Target, a bacterial glutaredoxin: MGLKRHRHLTLYSRPGCTLCEEAAILLDFVLDEFPEWTFEEVNIDQDEALSLRFLYEIPVVMYDGEIWSYGKFDTETVRKRLLQKT

Starting binder, a nanobody: ELQLVESGGGLVQAGGSLTVSCAASGRTISNLTAGWSRQAPGKERELVAGISSDGIPVYADTVKGRFTISRDNAKNTLYLQMNSLKPEDTAMYYCAAGVENSSGHRILYWGQGTQVTVSG

Co-folded model of the target and the binder:
Amino acid sequence: MGLKRHRHLTLYSRPGCTLCEEAAILLDFVLDEFPEWTFEEVNIDQDEALSLRFLYEIPVVMYDGEIWSYGKFDTETVRKRLLQKT
Amino acid sequence: ELQLVESGGGLVQAGGSLTVSCAASGRTISNLTAGWSRQAPGKERELVAGISSDGIPVYADTVKGRFTISRDNAKNTLYLQMNSLKPEDTAMYYCAAGVENSSGHRILYWGQGTQVTVSG
């Protein structure tokens, strides 16, 4: 049984997505400010439902079912959301 | 243990160019996320440029078109070429690289910084 991870973000991406690689860099640097937070990257190509849901929106940063950023990574929105949850 | 040492900072005239270097030791940085941040007196540290494990760069809007990040895997060294320097680029420049710890969490390791001062 998978538990919801407290203070854990999911970055939905796919191989060959330049914006997704940029988002991963920016997320690494943002989370340095929030050491209790982690993230994982999920390749949407490995799950048909994820592909159907996110294909035109990647990269997507999600916390607990809520989208915090999609498309071009929005550093300030993500930082603000992290501050609100800390 | 990863160690990062910056060098190449100094005093430069506005409009000038400067390259800062970050020598890594203890492990290779060729497959790590890495980058440069800067901190001016009284300001928070800000990301200037980053580079992915696959070599994809990002830049802060304030330096886009003027700064270039690059990595020389043979020398295990990260570079920041800074052109068209402005007084507002004056700051301590720090290099960082992301390393996954034993718990699977990504942690940035930082260097000690190199001072860049743009006069004029």
């Amino acid at each position: 049984m998978g538990l919801k991870r407290h203070r854990h973000l999911t970055l939905y991406s796919r191989p060959g997505c330049t914006l997704c690689e940029e988002a991963a860099i920016l997320l690494d640097f943002v989370l340095d400010e929030f050491p209790e937070w982690t993230f994982e990257e999920v390749n949407i190509d490995q799950d048909e439902a994820l592909s159907l849901r996110f294909l035109y929106e990647i990269p997507v940063v999600m916390y607990d079912g809520e989208i915090w950023s999609y498309g071009k990574f929005d550093t300030e929105t993500v930082r603000k959301r992290l501050l609100q949850k800390t | 243990e990863l160690q990062l040492v910056e060098s190449g900072g100094g005093l430069v005239q506005a409009g000038g160019s400067l390259t800062v270097s970050c020598a890594a030791s203890g492990r290779t940085i060729s497959n790590l996320t890495a980058g440069w941040s800067r901190q001016a007196p009284g300001k928070e540290r800000e990301l200037v440029a980053g580079i992915s494990s696959d070599g994809i760069p990002v830049y802060a809007d304030t330096v886009k078109g003027r700064f270039t990040i690059s990595r020389d895997n043979a020398k295990n060294t990260l570079y920041l070429q800074m052109n068209s320097l402005k007084p507002e680029d004056t700051a301590m420049y720090y290099c960082a690289a992301g390393v996954e710890n034993s718990s699977g969490h990504r942690i940035l390791y930082w260097g000690q910084g190199t001072q860049v001062t743009v006069s004029g």

The site is largely helical, with acidic target residues surrounding hydrophobic I25 and F29. Binder T33, S52 and V58 cover target I25, while binder L47, A96, L108 and W110 gather around target F29.

All structures and binding outcomes here are computed, and none has been tested experimentally. Numbering runs sequentially along each chain, without an antibody scheme. Each round mutates the baseline, the best binder so far.

Problem: Where does S52V+R106Q stand against the baseline in predicted binding?

Solution: Behind it. In the baseline, CDR2's S52 hydrogen-bonds to target E21 and touches target I25, while CDR3's R106 forms a salt bridge with target D28. The variant cannot be placed reliably, and either mutation could be responsible.

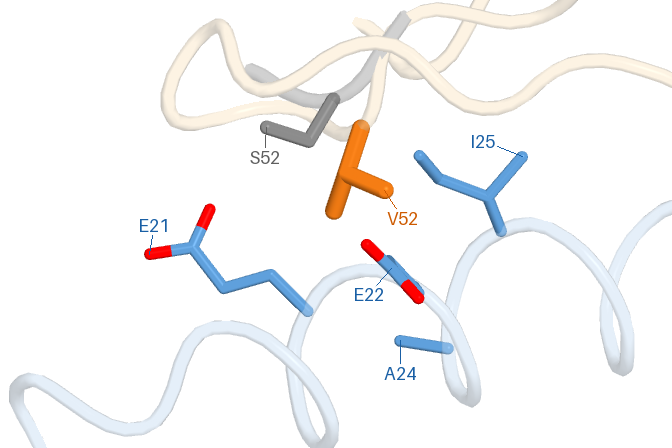
S52V overlaid on the earlier pose, with the old side chain gray, the new one orange, and target E21, E22, A24 and I25 blue. Each close-up shows one of several predicted models, with close polar atoms joined by dashes; a bond that most other predictions lack is treated as absent in the text.

Problem: Is A34L+L108P predicted to be affinity-enhancing, affinity-reducing or neutral?

Solution: Strongly affinity-reducing, with no dependable binding geometry. CDR1's A34 only grazes target F29, whereas CDR3's L108 rests against target F29 and D32. Proline may distort CDR3, or the added leucine may crowd its neighbors.

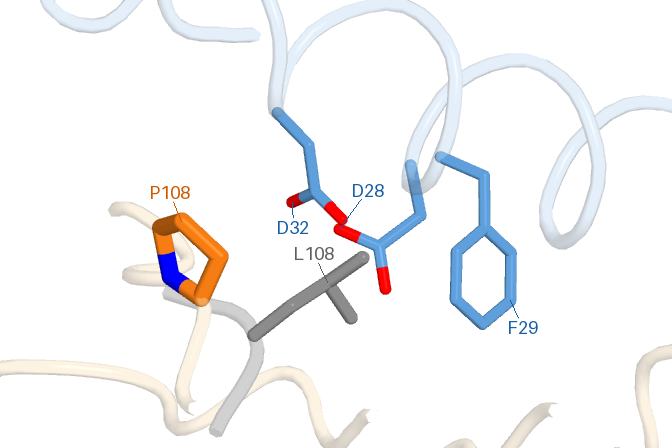
L108P beside target D28, F29 and D32.

Problem: If we introduce P57T, should we expect the binder to improve?

Solution: Yes, improvement is expected, and this becomes the baseline. Either residue at this CDR2 position merely brushes target E22, but neighboring binder I56 gains contact with target T18. Releasing proline's backbone constraint may let the loop settle closer.

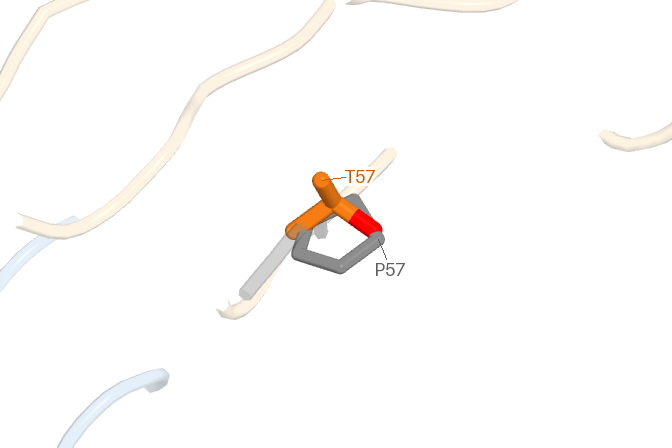
P57T, with no target residue near enough to draw.

Problem: Is the computed effect of I56H on affinity enhancing, neutral or detrimental?

Solution: Detrimental. Binder I56 lies against target T18 and E21, whereas histidine meets target D45 in a different binding orientation. A branched, nonpolar side chain seems to hold CDR2 in place better.

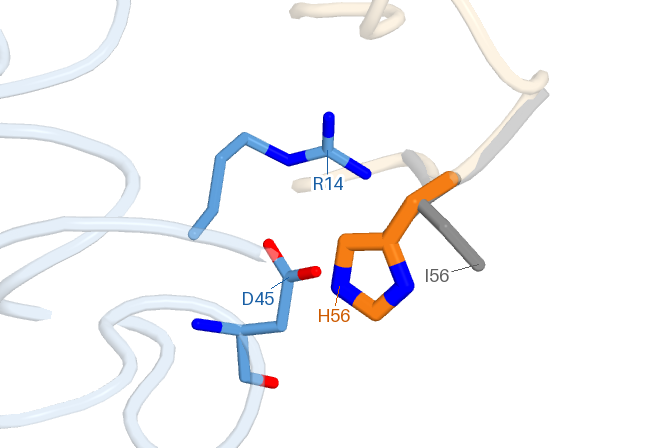
I56H near target R14 and D45, with the old binder overlaid on the new pose.

Problem: Say we engineer R106L into the binder. Gain, loss or no real change?

Solution: A large predicted loss. Arginine packs against target D28 and pairs with its charge. Leucine cannot supply that salt bridge, which may explain why no convincing complex emerges.

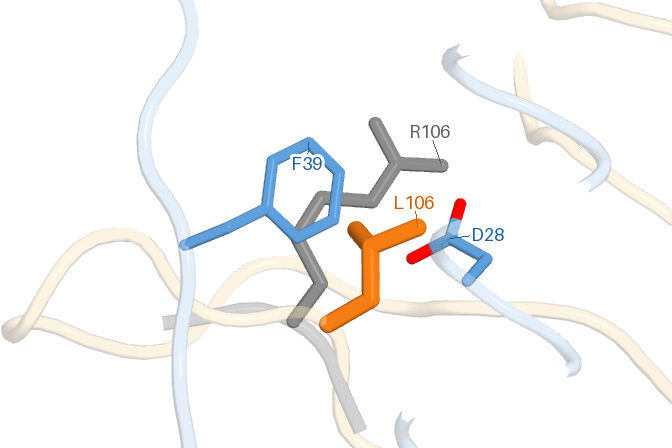
R106L overlaid on the earlier pose, near target D28 and F39.

Problem: Does S52L represent an improvement in modeled binding?

Solution: No, a large regression, leaving the binder's placement uncertain. Serine's hydroxyl bonds to target E21. Leucine might suit nearby target I25, but offers the carboxylate no partner, a plausible cost.

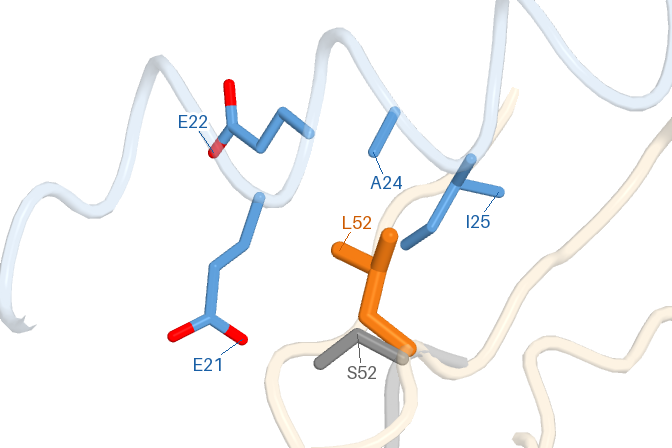
S52L overlaid on the earlier pose, near target E21 and I25.

Problem: Where does I56K+V58M stand relative to the baseline in predicted binding?

Solution: Far behind, with no trustworthy pose. Binder I56 contacts target T18 and E21, and binder V58 contacts target E22 and I25. Longer, flexible chains may fit less snugly, although this round cannot separate the mutations.

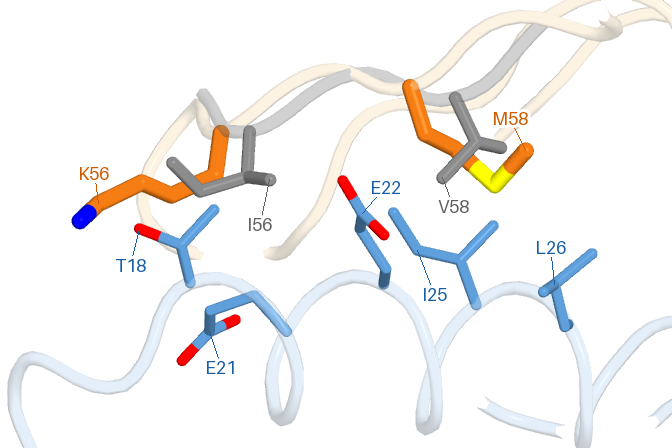
I56K+V58M among target T18, E21, E22, I25 and L26.

Problem: How does V58N classify: affinity-enhancing, affinity-reducing or neutral?

Solution: Affinity-reducing, by prediction. Valine's packing against target E22 and I25 gives way to another orientation, with asparagine against target E48 and S51. A polar amide probably makes a poorer cover for target I25.

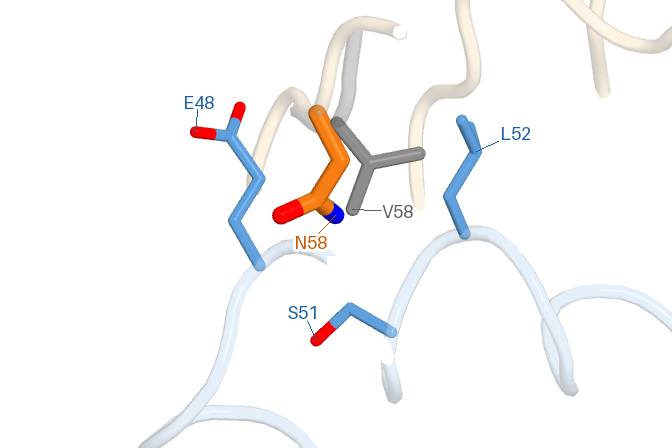
V58N near target E48, S51 and L52, with the old binder overlaid on the new pose.

Problem: With D54P introduced, should we expect better binding?

Solution: Yes, improvement is expected, and the baseline now carries D54P+P57T. CDR2's aspartate puts a negative charge beside target E21, while proline keeps the contact without the charge. Relief of repulsion apparently outweighs losing the hydrogen bond between binder S52 and target E21.

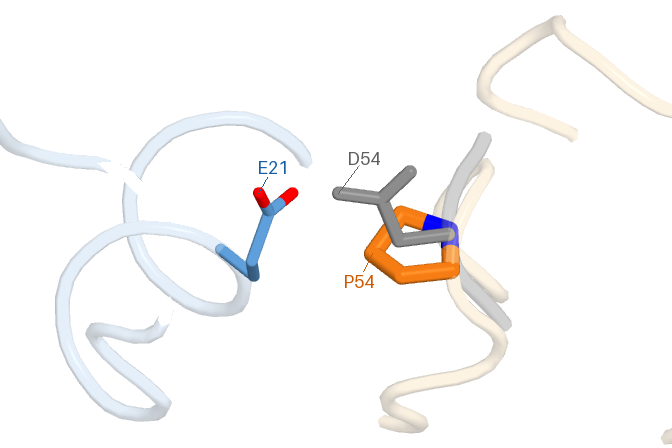
D54P beside target E21.

Problem: Is A96I enhancing, neutral or detrimental to computed affinity?

Solution: Severely detrimental. CDR3's alanine sits against target F29, yet the larger isoleucine hardly touches that ring. Extra hydrophobic bulk brings less contact here, suggesting a space suited to a small residue.

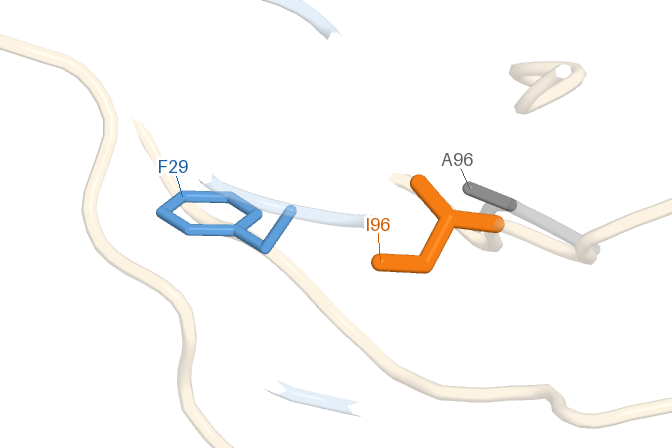
A96I beside target F29.

Problem: Suppose we build in P54G+I56R. Gain, loss or no real change?

Solution: A predicted loss. Glycine gives up proline's steady contact with target E21, while arginine keeps isoleucine's contact with target E21 but loses target T18. Thinner CDR2 packing may be the cause, through either mutation or both.

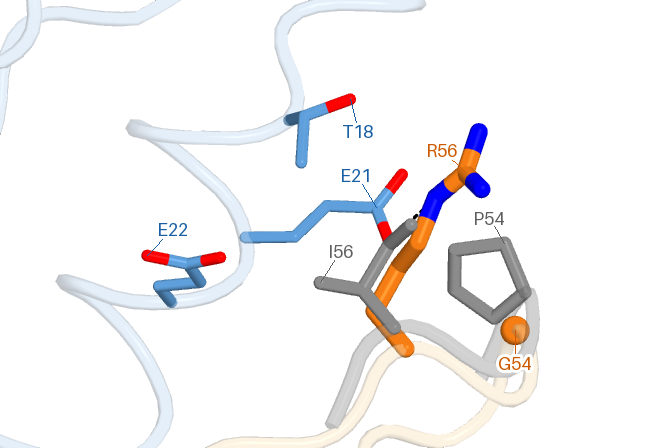
P54G+I56R near target T18, E21 and E22.

Problem: Is G35M+R106V an improvement in predicted binding?

Solution: No, a major regression, without a credible bound arrangement. CDR1's G35 scarcely reaches target F29, and methionine adds bulk there. Binder R106 lies against target D28 and F39, and valine cannot reproduce its salt bridge to the aspartate. Both mutations may contribute.

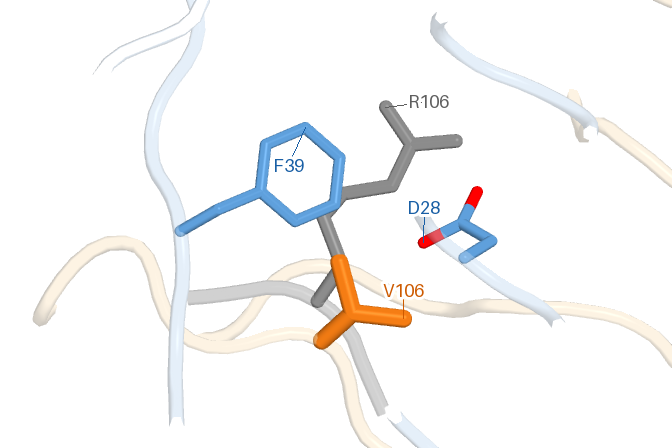
R106V overlaid on the earlier pose, near target D28 and F39.

Problem: Where does S52R+P54H stand against the baseline in modeled binding?

Solution: Ahead, so both mutations join the baseline. Arginine keeps serine's contacts with target E21 and I25, adds target A24, and forms salt bridges with target E21 and E41. Histidine only skims target E21, where proline packs against it. Elsewhere, binder T33 gains packing and a hydrogen bond with target D28, and binder R106 gains a backbone hydrogen bond with target T38. The contacts point toward arginine's reach and charge, but this round alone cannot assign credit.

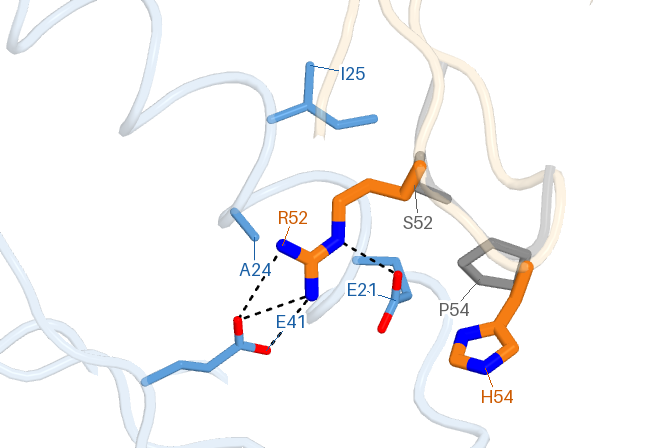
S52R+P54H near target E21, A24, I25 and E41.

Problem: Would R52S+I56R count as affinity-enhancing, affinity-reducing or neutral?

Solution: Sharply affinity-reducing, as computed. Serine hydrogen-bonds to target E21, but the salt bridges from position 52 disappear, as do the newly gained contacts of binder T33 and R106. Binder R56 retains isoleucine's partners and adds a salt bridge to target E22, which evidently does not compensate. Where a positive charge sits seems to matter.

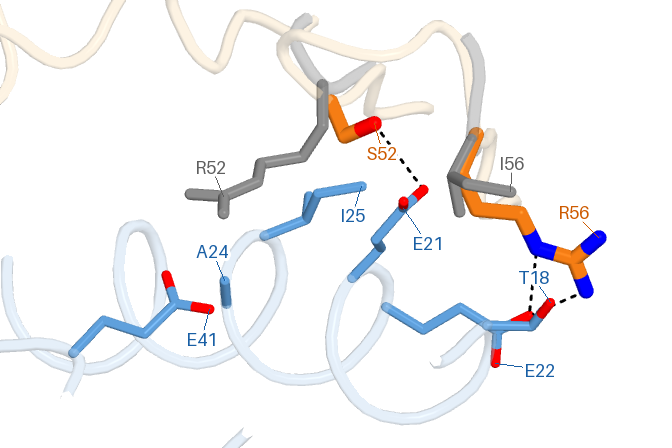
R52S+I56R among target T18, E21, E22, I25 and E41.

Problem: If we introduce G35W+R106M, should we expect improvement?

Solution: No, expect a steep decline, with the pose unresolved. Methionine approaches arginine's length but lacks its charge for target D28. Tryptophan may also overfill the space near target F29 that glycine leaves open, and the effects cannot be separated.

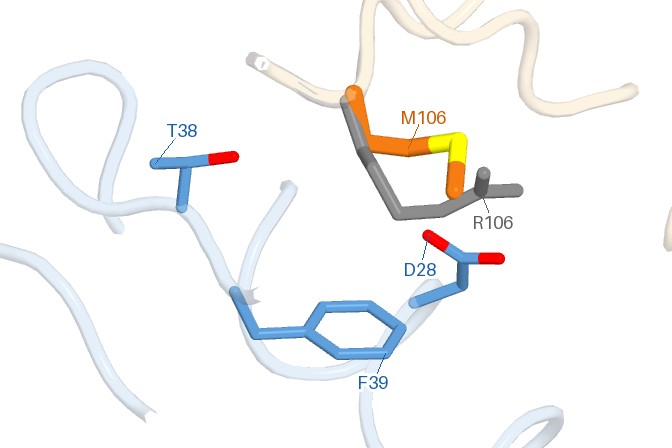
R106M overlaid on the earlier pose, near target D28, T38 and F39.

Problem: Is the predicted effect of R52K on affinity enhancing, neutral or detrimental?

Solution: Detrimental. Lysine still touches target A24 and I25 but loses the salt bridges to target E21 and E41, and binder R106 loses its backbone hydrogen bond with target T38. Charge alone appears insufficient: arginine's longer reach and broad guanidinium group probably let it span these glutamates.

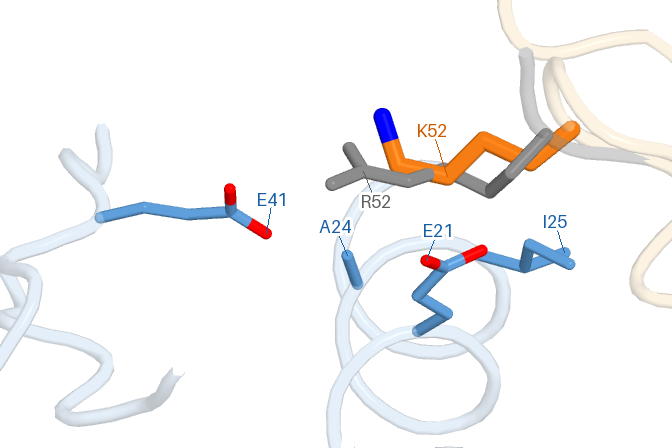
R52K near target E21, A24, I25 and E41.

The best design carries S52R+D54H+P57T relative to the start. It is predicted to bind far better, with moderate confidence in the modeled interface.

Its sequence: ELQLVESGGGLVQAGGSLTVSCAASGRTISNLTAGWSRQAPGKERELVAGIRSHGITVYADTVKGRFTISRDNAKNTLYLQMNSLKPEDTAMYYCAAGVENSSGHRILYWGQGTQVTVSG

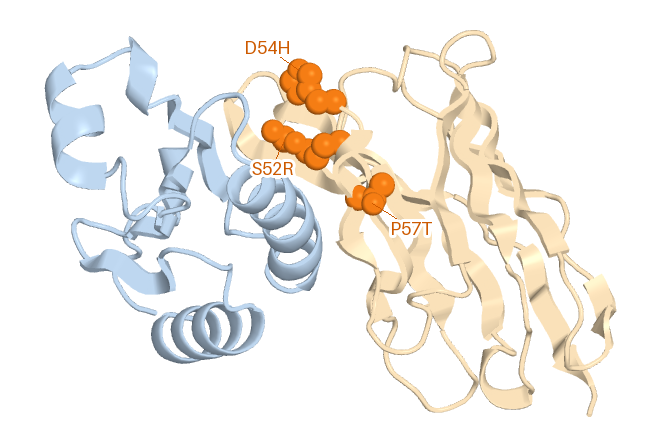
The whole final complex, with the target pale blue, the binder pale orange, and side chains that differ from the start as orange spheres.

For this target, the predictions favor a close-fitting hydrophobic center flanked by well-placed arginines. Binder L47, L108, W110 and a small A96 surround target F29, while branched, nonpolar I56 and V58 cover the target helix from T18 to I25. Binder R52 pairs with target E21 and E41, and binder R106 with target D28. Binder T33 and W110 add hydrogen bonds to target D28 and D32, respectively. In CDR2, the models also prefer a nonacidic residue at 54 and threonine over proline at 57.

The predictions argue against leucine or lysine at binder position 52, histidine at 56, asparagine at 58, extra bulk at 96 and loss of charge at 106. Larger residues at 34 or 35, lysine or arginine at 56, and proline at 108 also look unfavorable, though each appears only alongside another mutation.